Mutations in a nanobody designed against adenosylcobinamide kinase

The target was adenosylcobinamide kinase from Anoxybacillus.

Target sequence: MHFVSGGAFQGKRKWVNAHYSFAHTPYSWYCAYENMFPFPHDETASVVVLEGIEHWIREYFFPYTDDEKEAIRSYMCAWKRWEQAGERTVVWIGCDIGQGIVPIDAHERAWRDMVGWTYQQLASICNRVDYVWCGINERIK

Starting nanobody, numbered sequentially along the chain: QLQLVESGGGLVQAGGSMRLSCAASRNLDLNNVGWHRQAPGKQRELVAKIIPEFILYADSVKGRFTISRDNTKNTVYLQMNSLKVEDTAVYYCAAADTALRIEYWGQGTQVTVSS

Co-folded model of the target and the binder:
């Protein structure tokens, strides 16, 4: 799998579109602001883009305990298995929300910590990791 | 607020079956719902949880317990099969409202498994 991170408004979506050239590839693009997190068993495309996992965590994985960590890990592993089962590609896009001041609100801190943990898991399980800054990628892994 | 009431607990022989019910005072459709248990002198632990379209079980109960829900009755169930003495605990129903950022807990029901 491929994990693409970077700050808000850094051009992550534009970079992924340019890198994969989707004009000739059947693909599905799930944005967390428009879609619930999808499951692999329903997917018929050969490339899947999962954008905004930090927002899915916020909306569906409260109260951000070890129970939710297990669910998130199982979800990532399900997509890894789907990718390995054929000529398929999974791309994760996550906003780097760990920049700036630590939130005062306990809920916001718990969410930020869960997202941080999730990104460490994605970086470990993905074969490739890129960080996008000002529309330019740096390949980290 | 949301109220959760557990029922169906009691005494059962090892190898037996029992079904727990959790009645909710309102609809749980998009809530994370589940069961936890606390044995004497132990910390409370997860048994089973439904996160919308995802079901999680504790390793100790996989293949023996089944969580389900009926949204028309606002009820969550725990079917417990092949019960063991180590399953003896107070079982708690829990729900998490992600929009309100609130966890709700029932009062618990005692399950006792005799050898």
């Amino acid at each position: 799998m491929h994990f693409v991170s970077g700050g808000a408004f850094q051009g992550k979506r534009k970079w992924v579109n340019a890198h994969y050239s989707f004009a000739h590839t059947p693909y599905s693009w799930y944005c967390a602001y428009e879609n619930m997190f999808p499951f692999p068993h329903d997917e018929t495309a050969s490339v899947v883009v999962l954008e905004g996992i930090e927002h899915w965590i916020r909306e569906y994985f409260f109260p951000y305990t070890d129970d939710e960590k297990e669910a998130i890990r199982s979800y990532m592993c399900a997509w890894k298995r789907w990718e390995q089962a054929g000529e398929r590609t999974v791309v994760w896009i996550g906003c780097d929300i760990g920049q700036g001041i630590v939130p005062i609100d306990a809920h916001e801190r718990a969410w930020r910590d869960m997202v941080g943990w999730t990104y460490q898991q994605l970086a470990s399980i993905c074969n490739r990791v890129d960080y996008v800054w000002c529309g330019i990628n740096e390949r980290i892994k | 607020q949301l109220q959760l009431v557990e029922s169906g607990g009691g005494l059962v022989q090892a190898g037996g079956s029992m079904r727990l019910s959790c009645a909710a005072s309102r609809n749980l459709d998009l809530n994370n719902v589940g069961w936890h248990r606390q044995a004497p002198g132990k910390q409370r632990e997860l048994v089973a949880k439904i996160i919308p379209e995802f079901i999680l079980y504790a390793d100790s109960v996989k293949g023996r317990f089944t969580i389900s829900r009926d949204n028309t009755k606002n009820t969550v169930y725990l079917q417990m099969n092949s019960l063991k003495v180590e399953d003896t605990a107070v079982y708690y129903c829990a729900a998490a409202d992600t929009a309100l950022r609130i966890e709700y807990w029932g009062q618990g029901t005692q399950v006792t498994v005799s050898s």

All structures and binding effects described here came from computation, not from measurement.

On the matter of Phe54Ile, predicted binding improved greatly over the starting design. In the binder's CDR2, Phe54 had rested against target Phe39, Ala71 and Ser74. Isoleucine gave up Ser74 but added target Phe37, Phe61 and Tyr75, while nearby binder Pro52 gained target Met36 and Tyr60. The smaller, branched side chain probably fitted this aromatic pocket better than a rigid ring. This variant became the reference, the running best on which further mutations were made and judged.

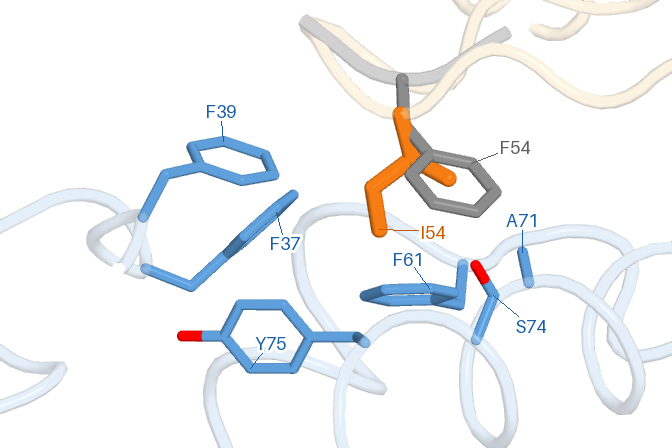
Phe54Ile, with the old side chain gray and the new one orange, among target Phe37, Phe39, Phe61, Ala71, Ser74 and Tyr75 in blue. Here and below, any dashes link polar atoms that lie close in one sampled model; the description keeps to bonds found in a majority of the models.

Introducing Glu103Gly brought a steep decline in predicted binding. Glu103, in CDR3, had lain against target Phe62 and Pro63, and with glycine the binder could not be placed reliably. Losing the side chain may have both removed packing and loosened the loop. The reference kept glutamate.

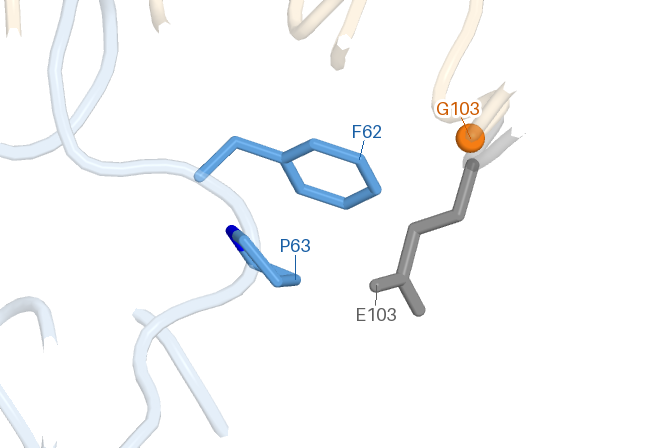
Glu103Gly beside target Phe62 and Pro63.

With Pro52Met/Glu103Lys, predicted affinity went down. Methionine kept proline's contacts with target Met36, Phe37 and Tyr60 and added Phe39, whereas lysine held target Pro63 but lost Phe62. Binder Lys49 also lost its salt bridge to target Asp67. The extra hydrophobic contact did not make a better design, although neither mutation could be blamed alone, and both were dropped.

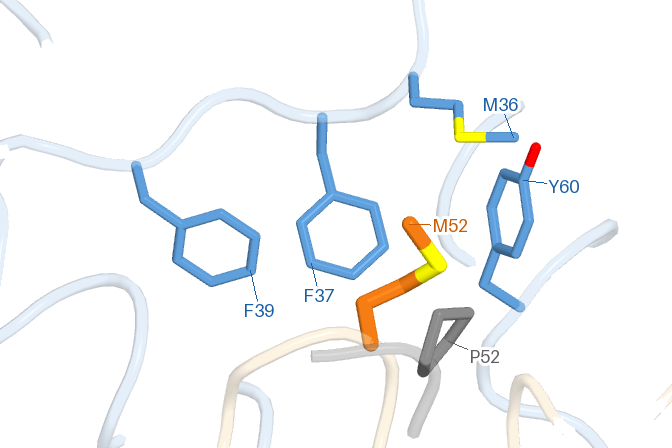
Pro52Met beside target Met36, Phe37, Phe39 and Tyr60.

As for Asn32Phe/Ile51Trp/Pro52Trp, modelled binding suffered badly. Asn32, in CDR1, had hydrogen-bonded to the backbone of target Tyr60 and Phe62, which a phenylalanine side chain cannot do; it merely leaned on Tyr60. Binder Trp51 made its own bond to that residue's backbone and spread onto target Asp67 and Ala71, while binder Trp52 traded target Tyr60 for Phe39. Binder Ile54 lost target Phe37, suggesting that three large rings had disturbed the fit. None was retained.

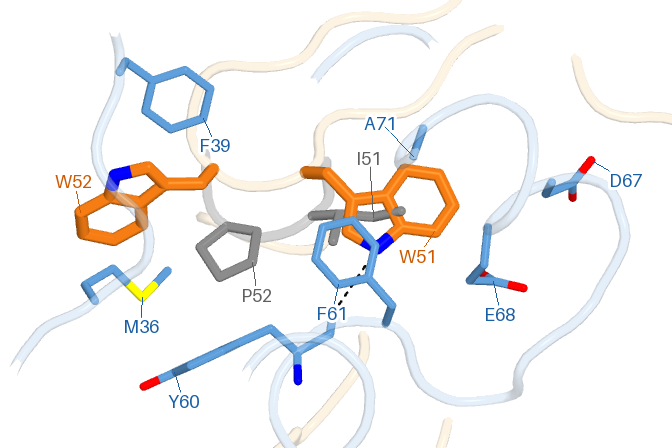
Ile51Trp and Pro52Trp among target Met36, Phe39, Tyr60, Phe61, Asp67, Glu68 and Ala71.

Putting in Asp97Tyr gave a large drop in computed binding. Asp97, in CDR3, had only grazed target Phe62, yet the variant had no dependable bound arrangement. So slight a contact did not explain the loss; perhaps aspartate supported the loop's shape, or tyrosine lacked room. The reference stood.

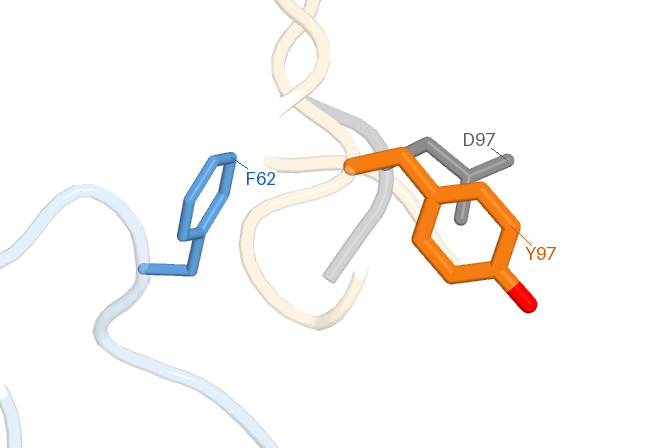
Asp97Tyr, laid onto the earlier design's pose, near target Phe62.

For Ile51Pro, predicted affinity fell sharply. Ile51, in CDR2, had packed against target Phe61 and Glu68, and the proline variant found no convincing position on the target. Proline restricts the backbone and lacks an amide hydrogen, so it may have distorted CDR2 as well as removing packing. Isoleucine stayed.

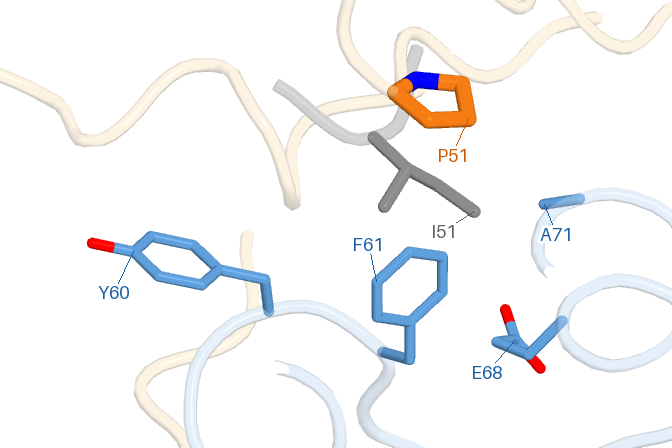
Ile51Pro beside target Tyr60, Phe61, Glu68 and Ala71.

In the case of Glu53Tyr, predicted binding suffered. At this CDR2 position, both side chains touched target Met36 and Phe39. The ring gained no new partner, and the unchanged contacts left the decline unexplained. The mutation was set aside.

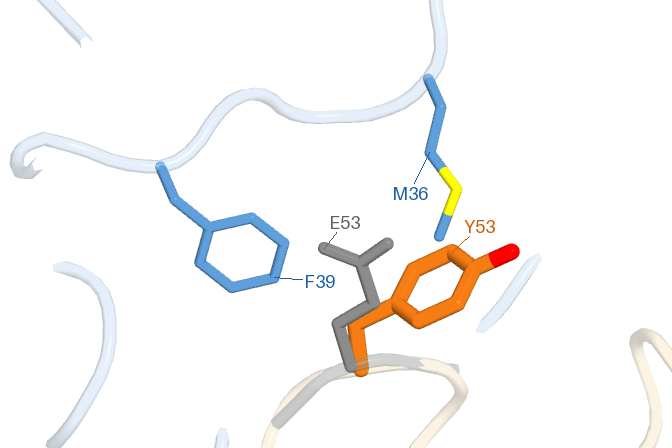
Glu53Tyr beside target Met36 and Phe39.

Introducing Glu53Asp/Leu56Ile/Arg101Phe produced a decline in modelled binding. In CDR2, the shorter Asp53 lost target Met36, and Ile56 touched target Asp67 and Ala71 where leucine had touched Glu70. In CDR3, Arg101 had packed against target Phe62 and His107 and formed salt bridges with Asp105 and Glu108. Phenylalanine preserved the packing and removed a positive charge near target Arg58, but forfeited both bridges. That was plausibly a poor exchange, though it was not tested alone. The reference was unchanged.

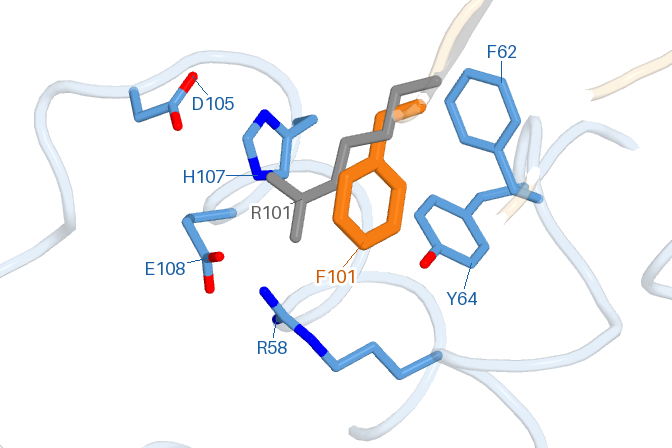
Arg101Phe among target Arg58, Phe62, Tyr64, Asp105, His107 and Glu108.

With Ile54Leu/Arg101Tyr, computed affinity was down. Leucine still met target Phe37, Phe39 and Phe61 but missed Ala71 and Tyr75, a reminder that isomers need not fill a pocket alike. Tyrosine stayed against target Phe62 and His107 without arginine's salt bridges, and binder Thr98 lost target Glu59 and Phe62. Either mutation could have been responsible, and neither was kept.

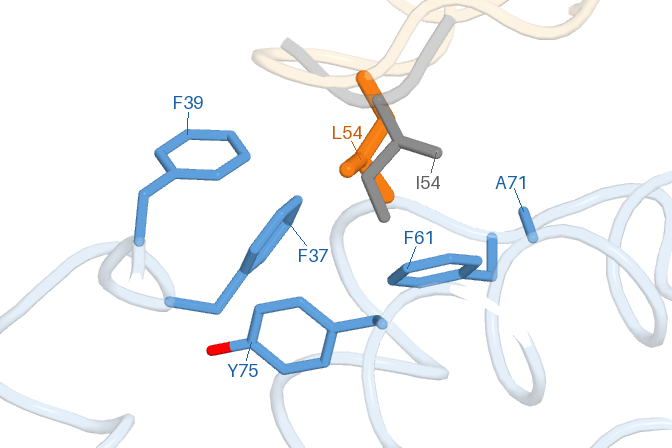
Ile54Leu among target Phe37, Phe39, Phe61, Ala71 and Tyr75.

On the matter of Glu53Gln/Ile54Leu/Arg101Tyr, predicted binding suffered severely. Glutamine retained target Met36 and Phe39, leucine missed target Tyr75, and tyrosine made a hydrogen bond to target Arg58 in place of the salt bridges. Only Glu53Gln separated this variant from the previous one, so the larger loss suggested that glutamate was useful in this setting, although its contacts did not show why. The reference held.

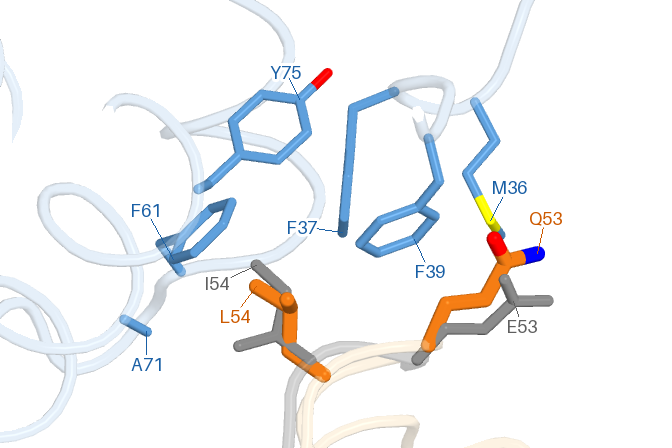
Ile54Leu and Glu53Gln among target Met36, Phe37, Phe39, Phe61, Ala71 and Tyr75.

Putting in Pro52Trp/Glu103Tyr gave an improvement in predicted binding. Tryptophan covered target Met36, Phe37 and Tyr60, as proline had, and tyrosine kept target Pro63 but not Phe62. New hydrogen bonds joined binder Glu53 to target His41 and binder Arg101 to target Tyr64. Against that, binder Asn32 lost its bond to target Tyr60, and binder Lys49 its salt bridge to target Asp67. The gain may have come from a resettling of the interface and could not be assigned to either mutation. This variant became the reference.

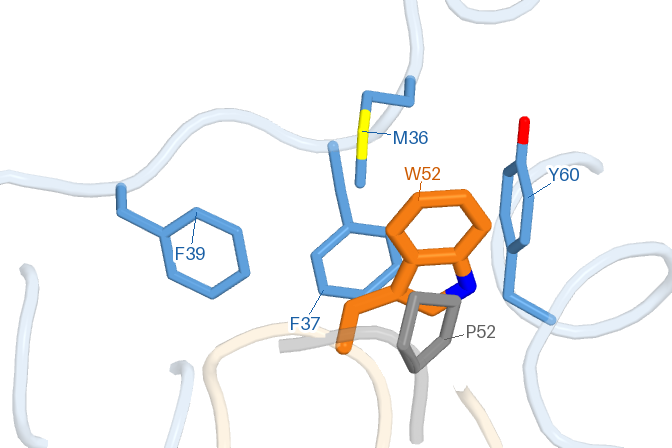
Pro52Trp beside target Met36, Phe37, Phe39 and Tyr60.

For Lys49His/Trp52Tyr/Tyr103Phe, modelled affinity went far down. Both aromatic replacements kept their predecessors' partners. Lys49, in CDR2, had lain along target Asp67 and Glu68 with a salt bridge to the latter, whereas histidine made no lasting contact. A shorter, mostly neutral side chain facing this acidic patch was the likeliest cause, though not an isolated one. All three mutations were discarded.

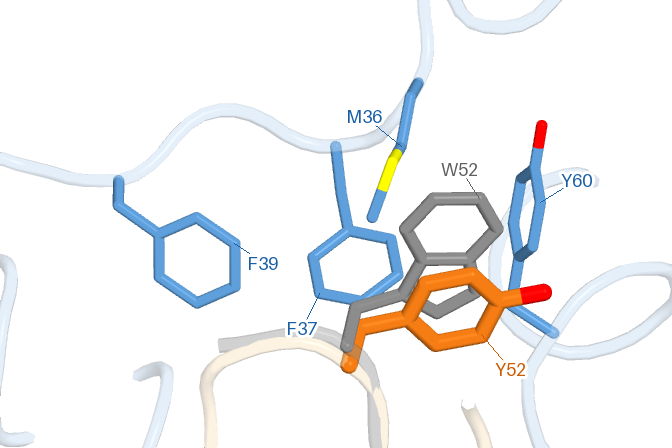
Trp52Tyr beside target Met36, Phe37, Phe39 and Tyr60.

Introducing Trp52Val/Thr98Pro/Tyr103Glu yielded better computed binding. Valine kept target Met36, Phe37 and Tyr60 and added Phe39, so this patch did not appear to need a large ring. In CDR3, proline settled against target Glu59 and Phe62, which threonine had only brushed, and the restored glutamate regained Phe62. In CDR1, Asn31 reached target Tyr60 and binder Asn32 hydrogen-bonded to target Glu68. Closer packing across the loops probably outweighed the approach of binder Glu53 to the like-charged target Asp42. The three mutations went forward together as the new reference.

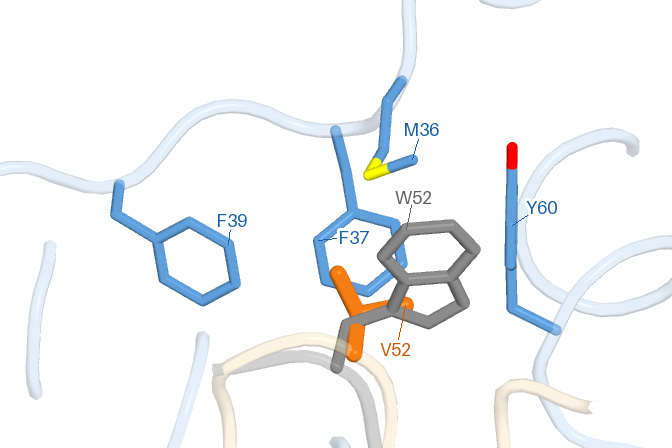
Trp52Val beside target Met36, Phe37, Phe39 and Tyr60.

With Ile51Val/Ile54Gln/Arg101Ala, predicted affinity dropped steeply, and no trustworthy complex emerged. Valine shortened a side chain that had touched target Phe61, glutamine put a polar amide where isoleucine had filled the aromatic pocket, and alanine could not bridge to target Asp105 and Glu108. Any of these might have contributed. The reference remained.

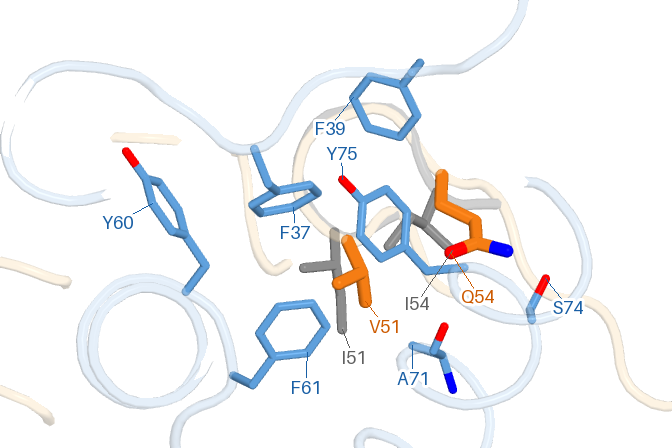
Ile54Gln and Ile51Val, laid onto the earlier design's pose, near target Phe37, Phe39, Tyr60, Phe61 and Tyr75.

As for Asn31Tyr/Ile54Glu/Asp97Tyr, modelled binding suffered greatly, leaving the binder's position uncertain. Binder Asn31 had touched target Tyr60, and binder Ile54 had occupied the hydrophobic pocket, where burying a carboxylate would be expected to cost much. Asp97Tyr had already been damaging alone, however, so the loss could not be pinned on glutamate. Nothing was carried forward.

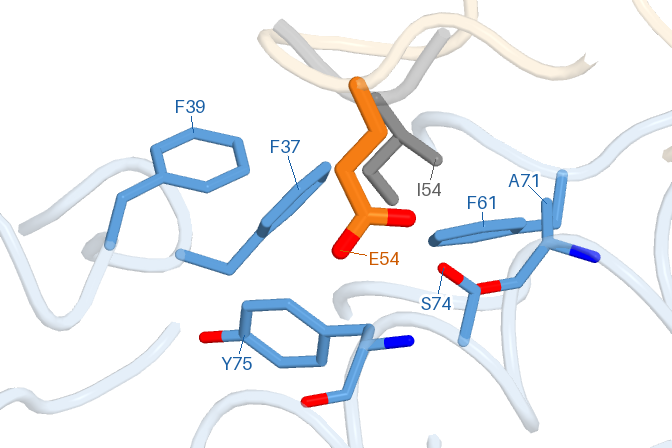
Ile54Glu, laid onto the earlier design's pose, near target Phe37, Phe39, Phe61, Ala71, Ser74 and Tyr75.

Putting in Ile51Tyr/Glu53Ile led to a large decline in predicted binding. Locally, both looked attractive: tyrosine kept target Phe61, added Ala71 and hydrogen-bonded to Glu68, while isoleucine kept target Phe39 and removed the charge near Asp42. But binder Asn32 lost its own bond to target Glu68, binder Asn31 left target Tyr60, and binder Lys49 left target Asp67. The new contacts seemed to come at their neighbours' expense, and the pair was rejected.

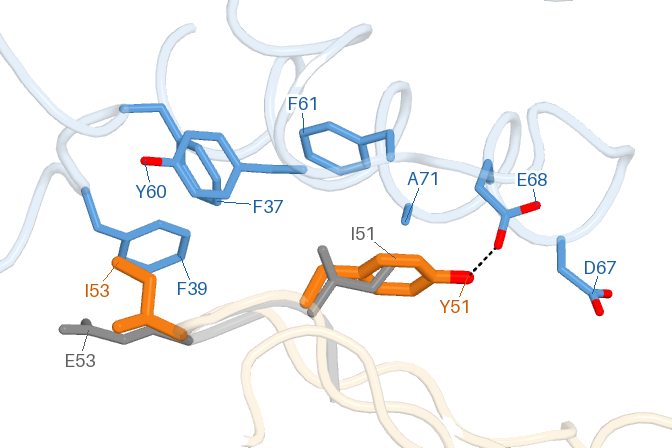
Ile51Tyr and Glu53Ile among target Phe39, Tyr60, Phe61, Asp67, Glu68 and Ala71.

For Val52Thr/Ile54Phe/Arg101Leu, computed affinity was much lower. The more polar threonine lost target Phe39. Phenylalanine reached target Ser74 but missed Phe61, as it had in the starting design. Leucine stayed against target Phe62 and His107 without arginine's salt bridges or hydrogen bond, and the binder's framework His36 lost its bond to target Asp67. The opening variant implicated position 54, though the other mutations may have added to the loss. The reference was retained.

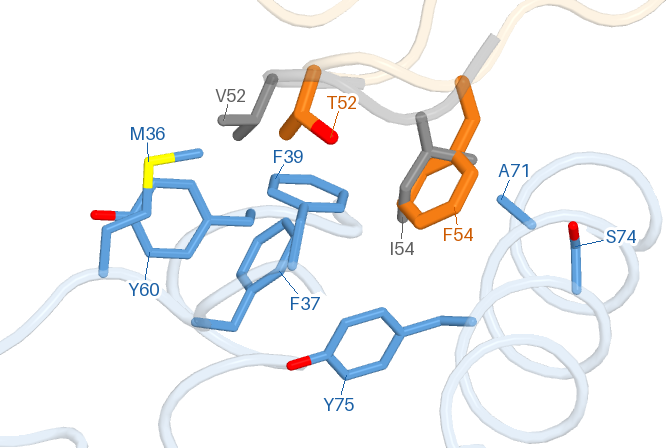
Ile54Phe and Val52Thr among target Met36, Phe37, Phe39, Tyr60, Ala71, Ser74 and Tyr75.

In the case of Lys49Val/Arg101Lys, predicted binding suffered heavily, with no well-defined bound structure. Valine could not replace the salt bridge from binder Lys49 to target Glu68. Lysine at 101 preserved the charge but lacked the broad guanidinium group that had engaged target Asp105 and Glu108. The two effects could not be separated, and neither mutation was adopted.

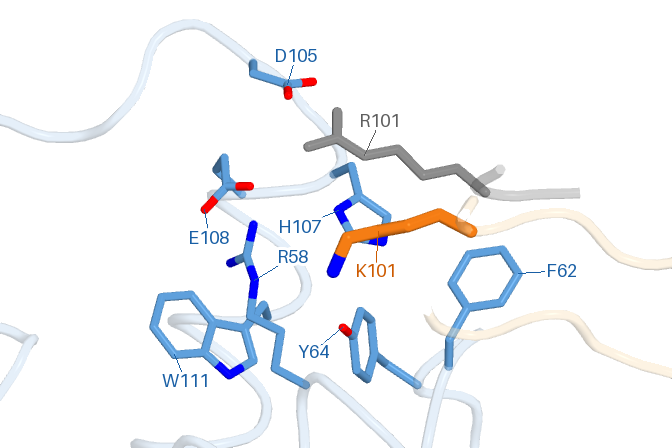
Arg101Lys, laid onto the earlier design's pose, near target Arg58, Phe62, Asp105, His107 and Glu108.

The best design overall was the reference produced by Trp52Val/Thr98Pro/Tyr103Glu. It differed from the start by Pro52Val/Phe54Ile/Thr98Pro and was predicted to bind far better, through a confidently modelled interface.

Final sequence: QLQLVESGGGLVQAGGSMRLSCAASRNLDLNNVGWHRQAPGKQRELVAKIIVEIILYADSVKGRFTISRDNTKNTVYLQMNSLKVEDTAVYYCAAADPALRIEYWGQGTQVTVSS

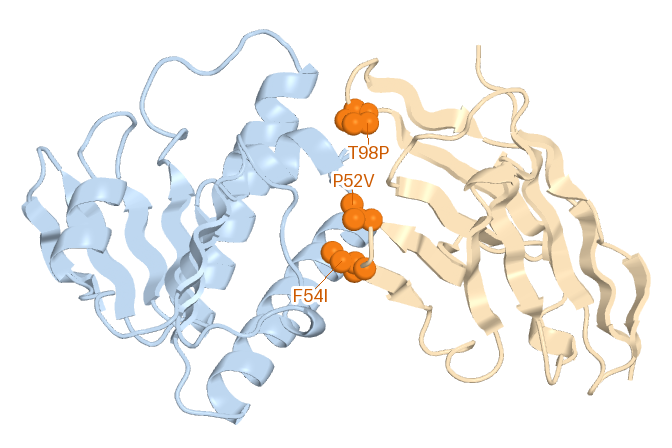
The whole final complex, with the target pale blue, the binder pale orange and the side chains that differ from the start as orange spheres.

Taken together, the predictions favored compact hydrophobic side chains in CDR2. The clearest case was Ile54, in the pocket of target Phe37, Phe39, Phe61, Ala71 and Tyr75. Beside it, binder Ile51 covered target Phe61, and position 52 covered target Met36, Phe37 and Tyr60, with valine in the best design and tryptophan also accommodated. In CDR3, they favored Pro98 and Glu103 packed around target Phe62, with binder Asp97 left in place.

Around this core, the predictions favored long, positively charged side chains facing acidic ones: binder Lys49 at target Glu68, and binder Arg101 at target Asp105 and Glu108. They also favored keeping binder Asn32 for its hydrogen bonds, although all three positions were changed only alongside others, and binder Glu53, for less evident reasons. The changes to avoid were proline or large rings at binder position 51, phenylalanine and probably polar residues at 54, tyrosine at 97 and glycine at 103. Added bulk often gained local contacts while predicted binding still fell.